# Substitutions in a minibinder against an ArsR family transcriptional regulator

The target is an ArsR family transcriptional regulator from Anaerolineales.

Target sequence: METHQIDTLVAFLQAAGQRERLHILGILAESTSSVPELARRMDLRETAVIKHLNRLKRAALVQETAPYTYQLIQNALEQMNRTVFHRGDSQNKETLRQRVLRHYTDGSRLKILPENEEELKEIAGWLSELFEEGTPYPEKEVNERVQQIHPDYAEMRRLMIDFGCMTRSRGIYQKVAKPQ

Starting binder sequence: MDDDEDDDVDKDELFDFIDALADLFERNGFDDDVIDEVQAAADNADDEESIEKVLKKLFKAFYEFFTSAARRRRRR

Modelled complex:
């Protein structure tokens, strides 16, 4: 088994391989839940539930959608599954896009920007999927959507413009209908 | 120095994870045949490679549970 597969399994075990945290993940697989709801279902104090949720949040397995309300980050589990079950290097049947998303994102968020232009183009295209072709977006709305992916929304906007995934005119953004 | 507890998942952690997963499956009425298979593999694991294979089986069982729970509902 490759080192990155082992690292992924160990990280998952450390975050979720504890009885109470695994049960929280099981509840969240069904629906978004609040801290009081989790505490009642698990017969735990709310302070203990918060500790477990913070550990899961540090591992990018859950996110807070409202005060004291949490949901599972579905793409994180899918990405872990792909990492664990790909044999050897990912060169065989993995597309460039899949490889870039695996290396530079941790589910639904961008961790690091690539320096390679070809990889940057894939990130720009992925960001542009937040938007529908033919719909005009004011800059504020673009910022709000992209900010969920990366806090430097101005850099992300520039990336999409630079690689031709979006255009801007007088503060209005539109997705480009170019092939990927 | 290279005992099971150093730089890899040791067997106690595997058994704790197996117990947690079995409890999760039972609470949700999920078929636990795979847990018996993983338990047997963990009982027989005696080197780093076999422990890693058990951990991989554990993650697969967990992931299948979540995908099944999200998409396939048990009939009542």
């Amino acid at each position: 088994m490759e080192t990155h597969q082992i690292d992924t399994l160990v990280a998952f075990l450390q975050a979720a391989g504890q009885r109470e945290r695994l049960h929280i993940l099981g509840i969240l697989a069904e629906s978004t839940s609040s801290v009081p709801e989790l505490a009642r279902r698990m017969d735990l104090r709310e302070t203990a539930v918060i500790k477990h949720l913070n550990r899961l949040k540090r591992a990018a397995l859950v996110q807070e959608t409202a005060p004291y309300t949490y949901q599972l980050i579905q793409n994180a589990l899918e990405q872990m599954n792909r990492t664990v079950f790909h044999r050897g290097d990912s060169q065989n049947k993995e597309t460039l896009r899949q490889r870039v998303l695996r290396h530079y994102t941790d589910g639904s968020r961008l961790k690091i920007l690539p320096e390679n232009e070809e990889e940057l183009k894939e990130i720009a295209g992925w960001l542009s999927e937040l938007f529908e072709e033919g719909t005009p977006y004011p800059e504020k709305e673009v910022n709000e959507r992209v900010q969920q992916i990366h806090p430097d929304y101005a850099e992300m906007r520039r990336l999409m413009i630079d690689f031709g995934c979006m255009t801007r005119s007088r503060g209005i953004y539109q997705k480009v209908a170019k092939p990927q | 120095m290279d005992d099971d507890e150093d730089d890899d998942v040791d067997k106690d952690e595997l058994f704790d994870f197996i117990d947690a997963l079995a409890d999760l499956f039972e609470r949700n009425g999920f078929d636990d045949d795979v847990i018996d298979e993983v338990q047997a593999a963990a009982d027989n694991a005696d080197d780093e490679e076999s422990i890693e294979k058990v951990l991989k089986k554990l993650f697969k069982a967990f992931y299948e549970f979540f995908t099944s729970a999200a998409r396939r509902r048990r009939r009542r």

All structures and outcomes described here are computed predictions, not laboratory measurements.

## Trial 1: L55F

With the starting design as the parent sequence, is the binder predicted to bind the target better with L55F?

Result: No, far worse. Binder Leu55, in helix 3, rests against target Leu9 and Leu13. Phenylalanine keeps only the Leu13 contact, and a new hydrogen bond from binder Lys56 to the backbone of target Val84 does not make up the difference. Leucine and phenylalanine are both hydrophobic, so the likely problem is shape: a broad, rigid ring may fit poorly against these leucines.

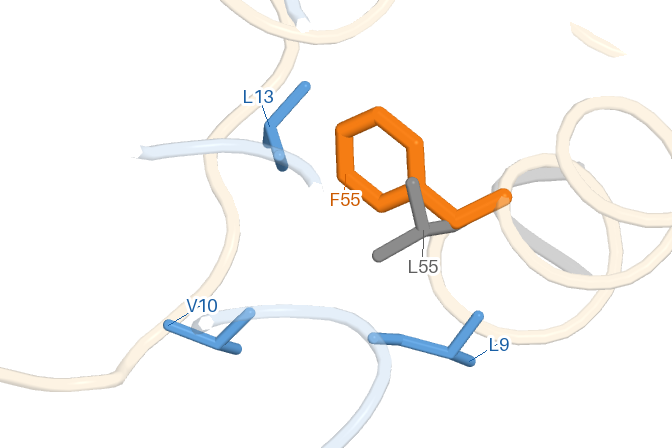
L55F beside target Leu9, Val10 and Leu13, with the old side chain in gray, the new one in orange and the target's residues in blue. Here and below, any dashes link polar atoms that lie close in one sampled model; the discussion ignores those that don't recur across predictions.

## Trial 2: A20I

If A20I goes into the binder, is the modelled complex more or less stable?

Result: Much less stable. In the parent sequence, Ala20 of helix 1 lies against target Arg19. With isoleucine there, the binder cannot be placed reliably on the target. Alanine's side chain is just a methyl group, and a larger, branched one plausibly keeps the helix from approaching as closely.

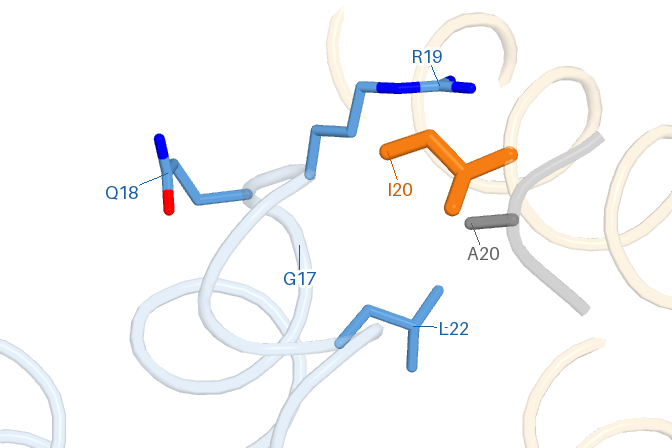
A20I with target Gly17, Gln18, Arg19 and Leu22.

## Trial 3: F17R

Is the F17R variant expected to bind better or worse than the parent sequence?

Result: Far worse. Binder Phe17, in helix 1, sits in a largely nonpolar patch formed by target Phe12, Leu13, Gly17 and Leu22. The variant's position on the target is uncertain, so its contacts cannot be read. A reasonable inference is that arginine brings a charge into a patch that offers nothing to balance it.

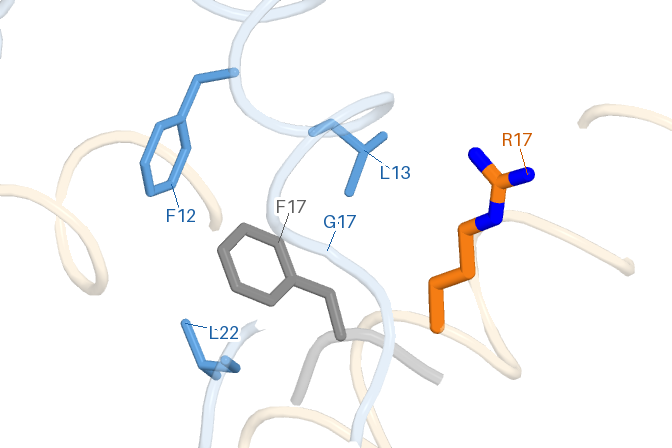
F17R laid onto the parent's pose, with target Phe12, Leu13, Gly17 and Leu22.

## Trial 4: K56Y

If we swap in K56Y, does the binder's predicted hold on the target change?

Result: Yes, it weakens greatly. Binder Lys56, in helix 3, touches target Val84 and Phe85, presumably through the hydrocarbon part of its side chain. Tyrosine touches the same residues, while binder Val9, in a loop, loses contact with target Leu13. These modest changes do not readily explain so large a drop.

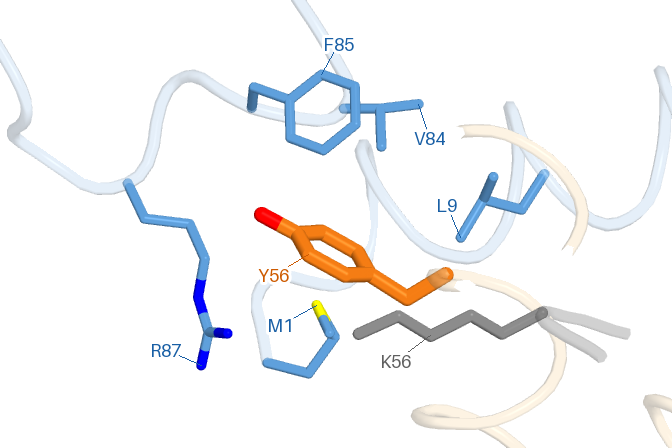
K56Y with target Met1, Leu9, Val84, Phe85 and Arg87.

## Trial 5: Y63N

Does Y63N improve the computed binding?

Result: No, it makes it far worse. Binder Tyr63, in helix 3, lies across target Leu77, Glu78 and Asn81, a mixed surface suited to an aromatic ring with a polar tip. No dependable bound arrangement emerges for the variant. Asparagine is polar too, but it probably lacks the reach and nonpolar area to cover this surface.

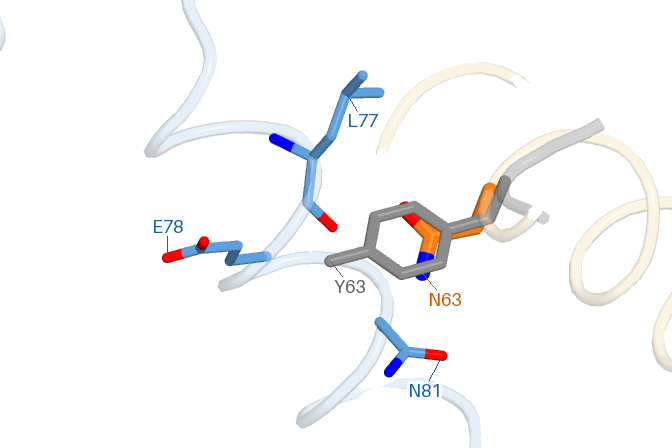
Y63N with target Leu77, Glu78 and Asn81.

## Trial 6: F59L

With F59L in the binder, is the complex predicted to be more or less stable?

Result: Much less stable. Binder Phe59, in helix 3, bridges two target helices, meeting Leu9 and Phe12 on one and Met80, Asn81 and Phe85 on the other. The leucine variant has no well-defined placement. Hydrophobic character alone seems insufficient here, perhaps because the site needs the size and flat face of a ring.

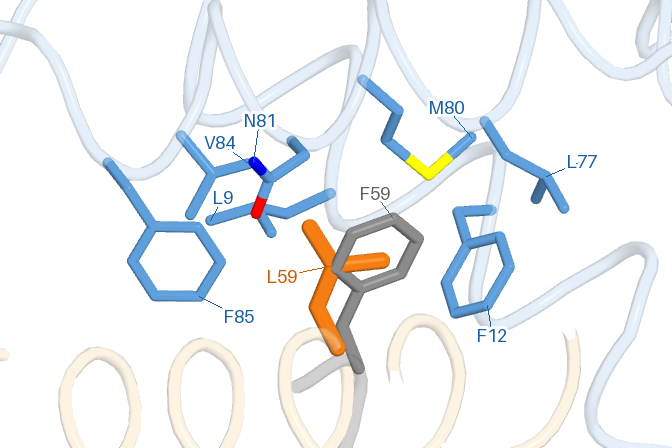
F59L among target residues including Leu9, Phe12, Met80, Asn81 and Phe85.

## Trial 7: F62K

Does the F62K variant bind better or worse than the parent sequence in the prediction?

Result: Far worse. Binder Phe62, in helix 3, nestles among target Phe12, Leu22, Leu25 and Leu77, all of them nonpolar. With lysine, it is unclear where the binder sits. Burying a charged amine among these side chains would cost it its surrounding water, which probably adds to the loss of the ring's packing.

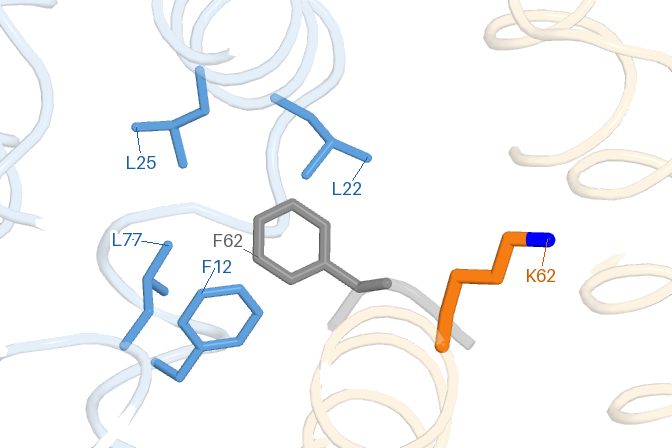
F62K laid onto the parent's pose, with target Phe12, Leu22, Leu25 and Leu77.

## Trial 8: E52L

If we swap in E52L, is the binder expected to hold the target any differently?

Result: Yes, it is expected to hold on better. Binder Glu52, in helix 3, lies against target Met1 and Ile6, whereas leucine contacts only Ile6. The gain therefore seems to come from better-matched chemistry, with a nonpolar side chain replacing a carboxylate beside an isoleucine. E52L is carried forward into the parent sequence.

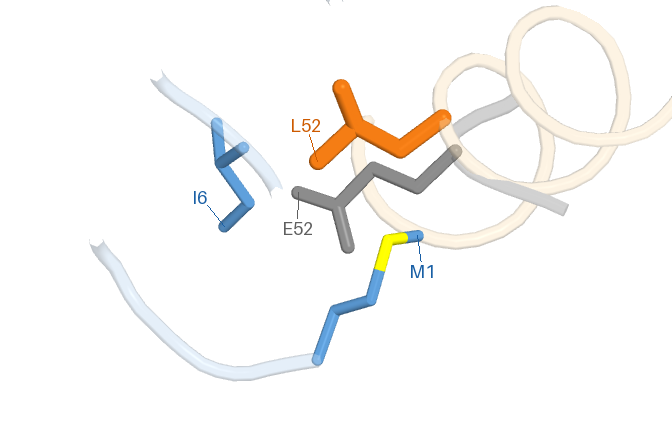
E52L with target Met1 and Ile6.

## Trial 9: F17V

Is the binder, now carrying E52L, predicted to bind better with F17V?

Result: No, far worse. In this parent sequence, Phe17 contacts target Phe12, Leu13, Gly17 and Leu22, and its backbone forms a hydrogen bond with that of Gly17. Valine retains only the packing against Leu13 and Gly17, and the binder shifts. Binder Phe66 gains contact with target Leu25 and Gly26, but binder Arg72 loses a salt bridge to target Glu30, and binder Arg73 loses a hydrogen bond to the backbone of target Ala29. Valine is nonpolar yet appears too small to fill the patch.

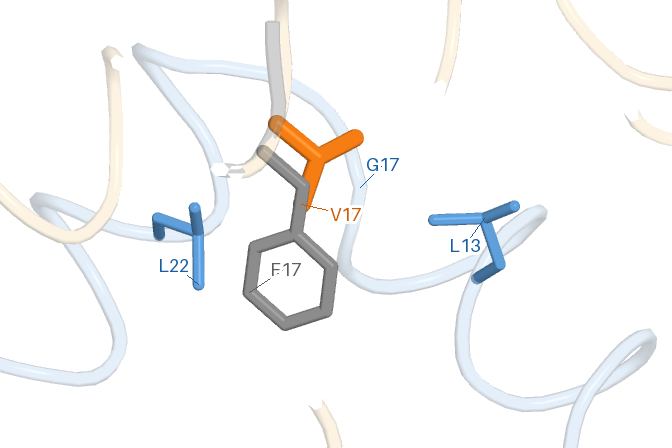
F17V with the old binder laid onto the new pose, near target Leu13, Gly17 and Leu22.

## Trial 10: L21F

If L21F goes into the binder, does the computed complex become more or less stable?

Result: Less stable. Binder Leu21, in helix 1, touches target Leu22, and phenylalanine reaches target Leu13 as well. However, binder Phe17 loses its contacts with target Phe12 and Leu22, and binder Val9 parts from target Leu13. The new ring, one helical turn from Phe17, may crowd its neighbour and cost more than it adds.

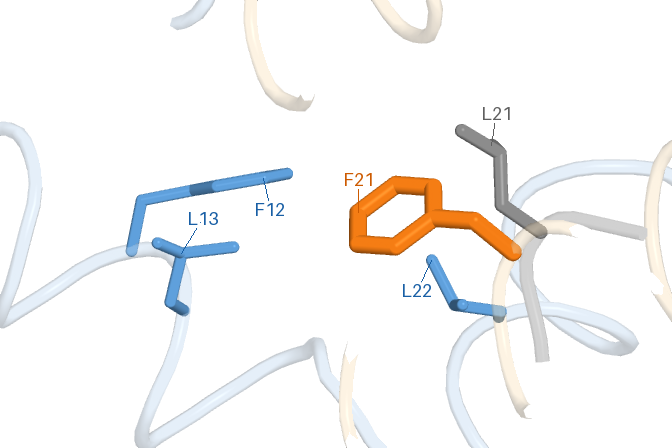
L21F with target Phe12, Leu13 and Leu22.

## Trial 11: R72H

Is the R72H variant predicted to bind better or worse than the parent sequence?

Result: Worse. Binder Arg72, in the loop after helix 3, forms a salt bridge with target Glu30, while histidine makes no lasting contact with the target. Target Ala29 also loses its contact with binder Ala69 and its backbone hydrogen bond with binder Arg73. Shorter than arginine and mostly uncharged at neutral pH, histidine is probably a poor partner for the glutamate.

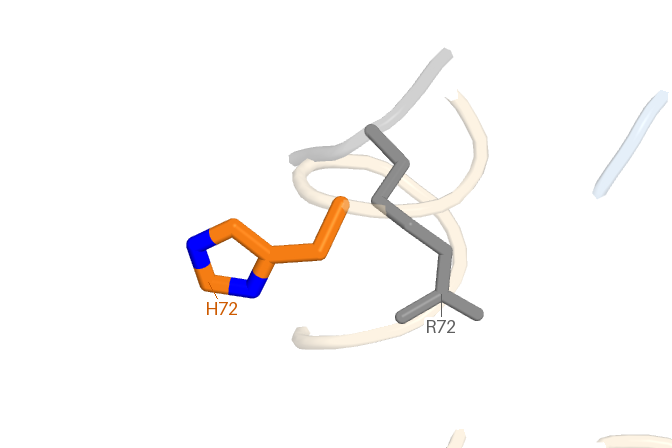
R72H with the old binder laid onto the new pose and no target residue near enough to be drawn.

## Trial 12: F59L

Does F59L give better modelled binding in the parent sequence that contains E52L?

Result: No, far worse. This time the variant's contacts can be read. Like the phenylalanine, binder Leu59 touches target Leu9, Phe12, Met80 and Phe85, and it trades Asn81 for Val84. The similar contacts do little to explain the outcome, but together with trial 6 they suggest that leucine can reach the walls of this pocket without filling it.

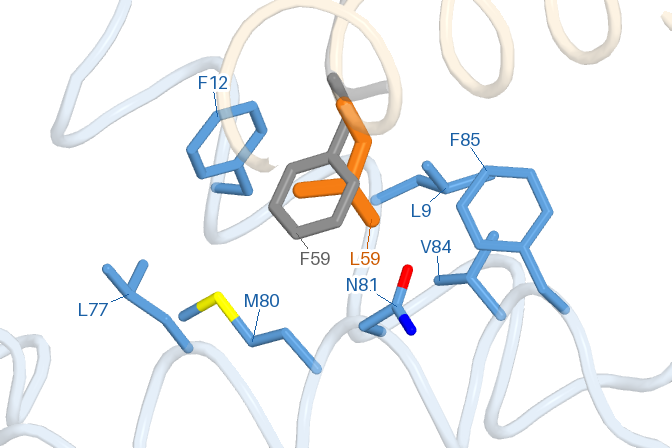
F59L among target residues including Leu9, Phe12, Met80, Val84 and Phe85.

## Trial 13: A70R

With A70R in the binder, is the complex expected to be more or less stable?

Result: More stable. Binder Ala70, in helix 3, only grazes target Ala29, whereas arginine settles against it. Meanwhile, binder Ala69 loses contact with Ala29, and binder Arg73 loses its hydrogen bond to that residue's backbone. Arg70 shows no salt bridge, so the gain may come from the packing of its long side chain, though this exchange of contacts is an incomplete explanation. A70R joins E52L in the parent sequence.

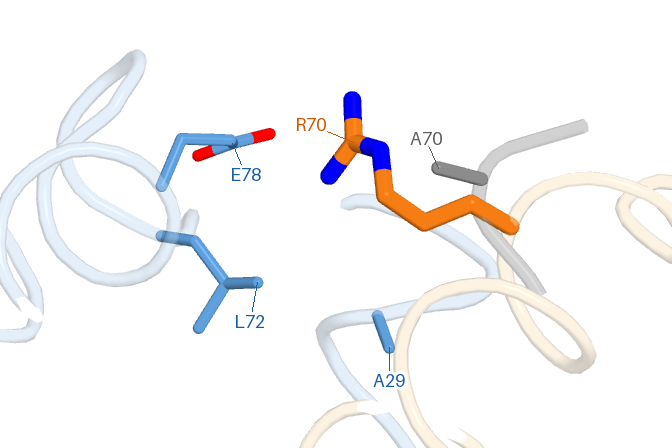
A70R with target Ala29, Leu72 and Glu78.

## Trial 14: L21F

If we swap L21F into the E52L+A70R parent sequence, does the predicted hold change?

Result: Yes, it weakens. As in trial 10, phenylalanine keeps binder Leu21's contact with target Leu22 and adds target Leu13. Binder Val9 and Glu13 both lose touch with target Leu13, and binder Phe17 again loses target Phe12. The repetition supports the idea that extra bulk here disturbs neighbouring contacts.

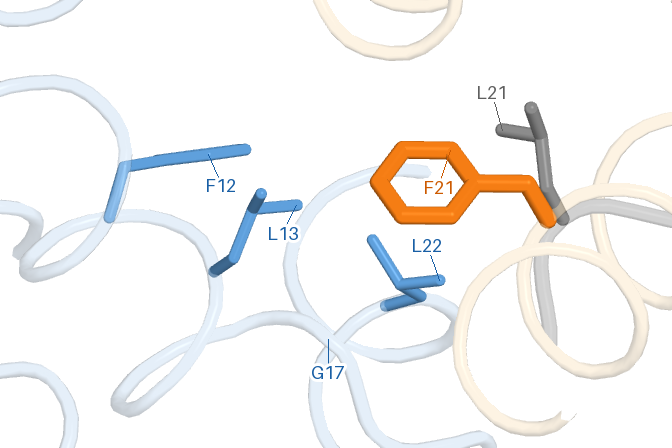
L21F with target Phe12, Leu13, Gly17 and Leu22.

## Trial 15: F17N

Is the binder expected to bind the target better with F17N?

Result: No, far worse. Binder Phe17 covers target Phe12, Leu13, Gly17 and Leu22, and the asparagine variant cannot be positioned with any certainty. Asparagine could in principle keep the backbone hydrogen bond to Gly17, so the likelier cause is its small, polar side chain facing a broad nonpolar patch.

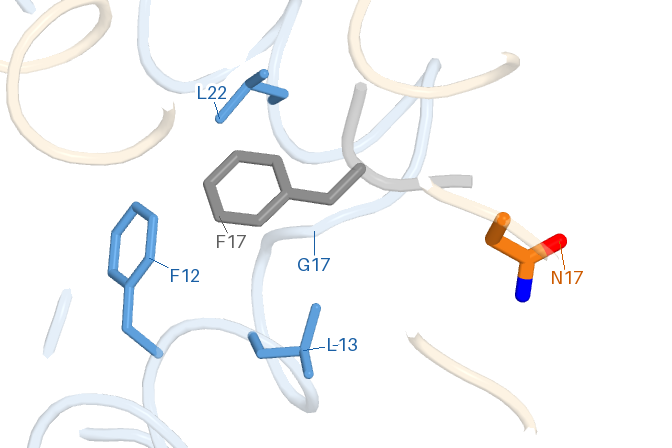
F17N laid onto the parent's pose, with target Phe12, Leu13, Gly17 and Leu22.

## Trial 16: F17R

Is the F17R variant computed to bind better or worse than the E52L+A70R parent sequence?

Result: Far worse. Replacing the ring that lies against target Phe12, Leu13, Gly17 and Leu22 again leaves the binder without a trustworthy placement, as in trial 3. The gains in helix 3 apparently cannot compensate for a charged side chain at this helix 1 position.

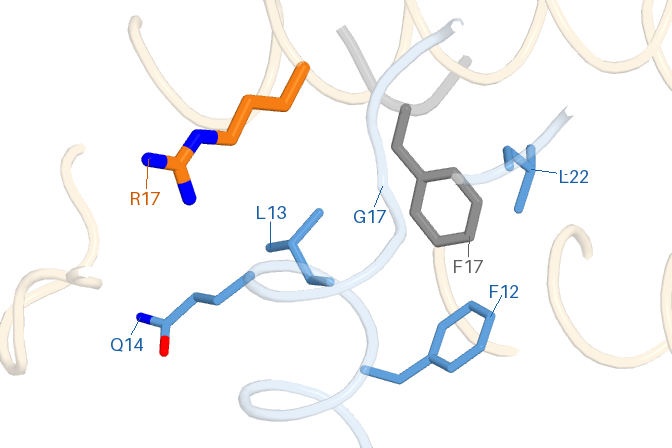
F17R laid onto the parent's pose, with target Phe12, Leu13, Gln14, Gly17 and Leu22.

## The final design: E52L+A70R

The best design overall is E52L+A70R. It is predicted to bind far better than the starting design, and its interface is modelled with confidence.

Final binder sequence: MDDDEDDDVDKDELFDFIDALADLFERNGFDDDVIDEVQAAADNADDEESILKVLKKLFKAFYEFFTSARRRRRRR

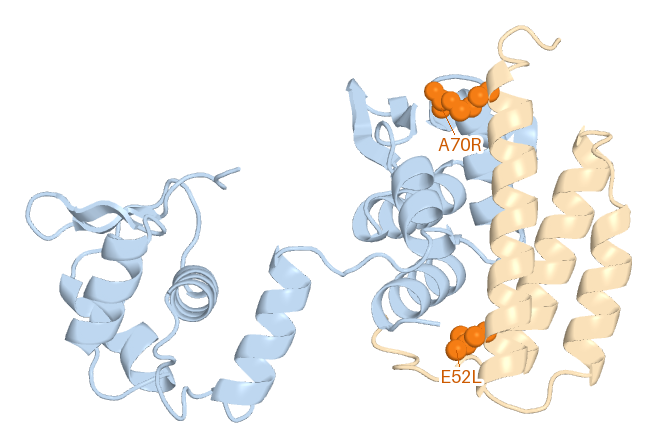
The whole final complex, with the target in pale blue, the binder in pale orange and the side chains changed by E52L+A70R as orange spheres.

## What this target wants from a binder

The predictions favor an aromatic core, presented by binder helices 1 and 3 to a mostly nonpolar target surface. Binder Phe17, Phe59 and Phe62 converge on target Phe12 and nearby leucines, while binder Tyr63 covers target Leu77, Glu78 and Asn81. Every replacement tried at these positions, whether charged, polar or smaller and nonpolar, greatly weakens predicted binding. Binder Phe66 extends this surface toward target Ala29, Leu72 and Leu77, but no trial tests it.

Beside the core, the predictions favor the binder's existing Ala20, Leu21, Leu55 and Lys56 over the bulkier alternatives tried. The gains come at the ends of the helix 3 contact surface, from a nonpolar leucine at position 52 against target Ile6 and a long arginine at position 70 against target Ala29. At binder position 72, an arginine that pairs with target Glu30 is favored over histidine. The salt bridge from binder Asp23 to target Arg19 remains untested, as does the possible repulsion between binder Asp7 and target Asp7.

On these predictions, a designer should avoid putting charge into the nonpolar core, shrinking its aromatic side chains, or crowding them with larger neighbours, even when the larger side chain gains a contact of its own.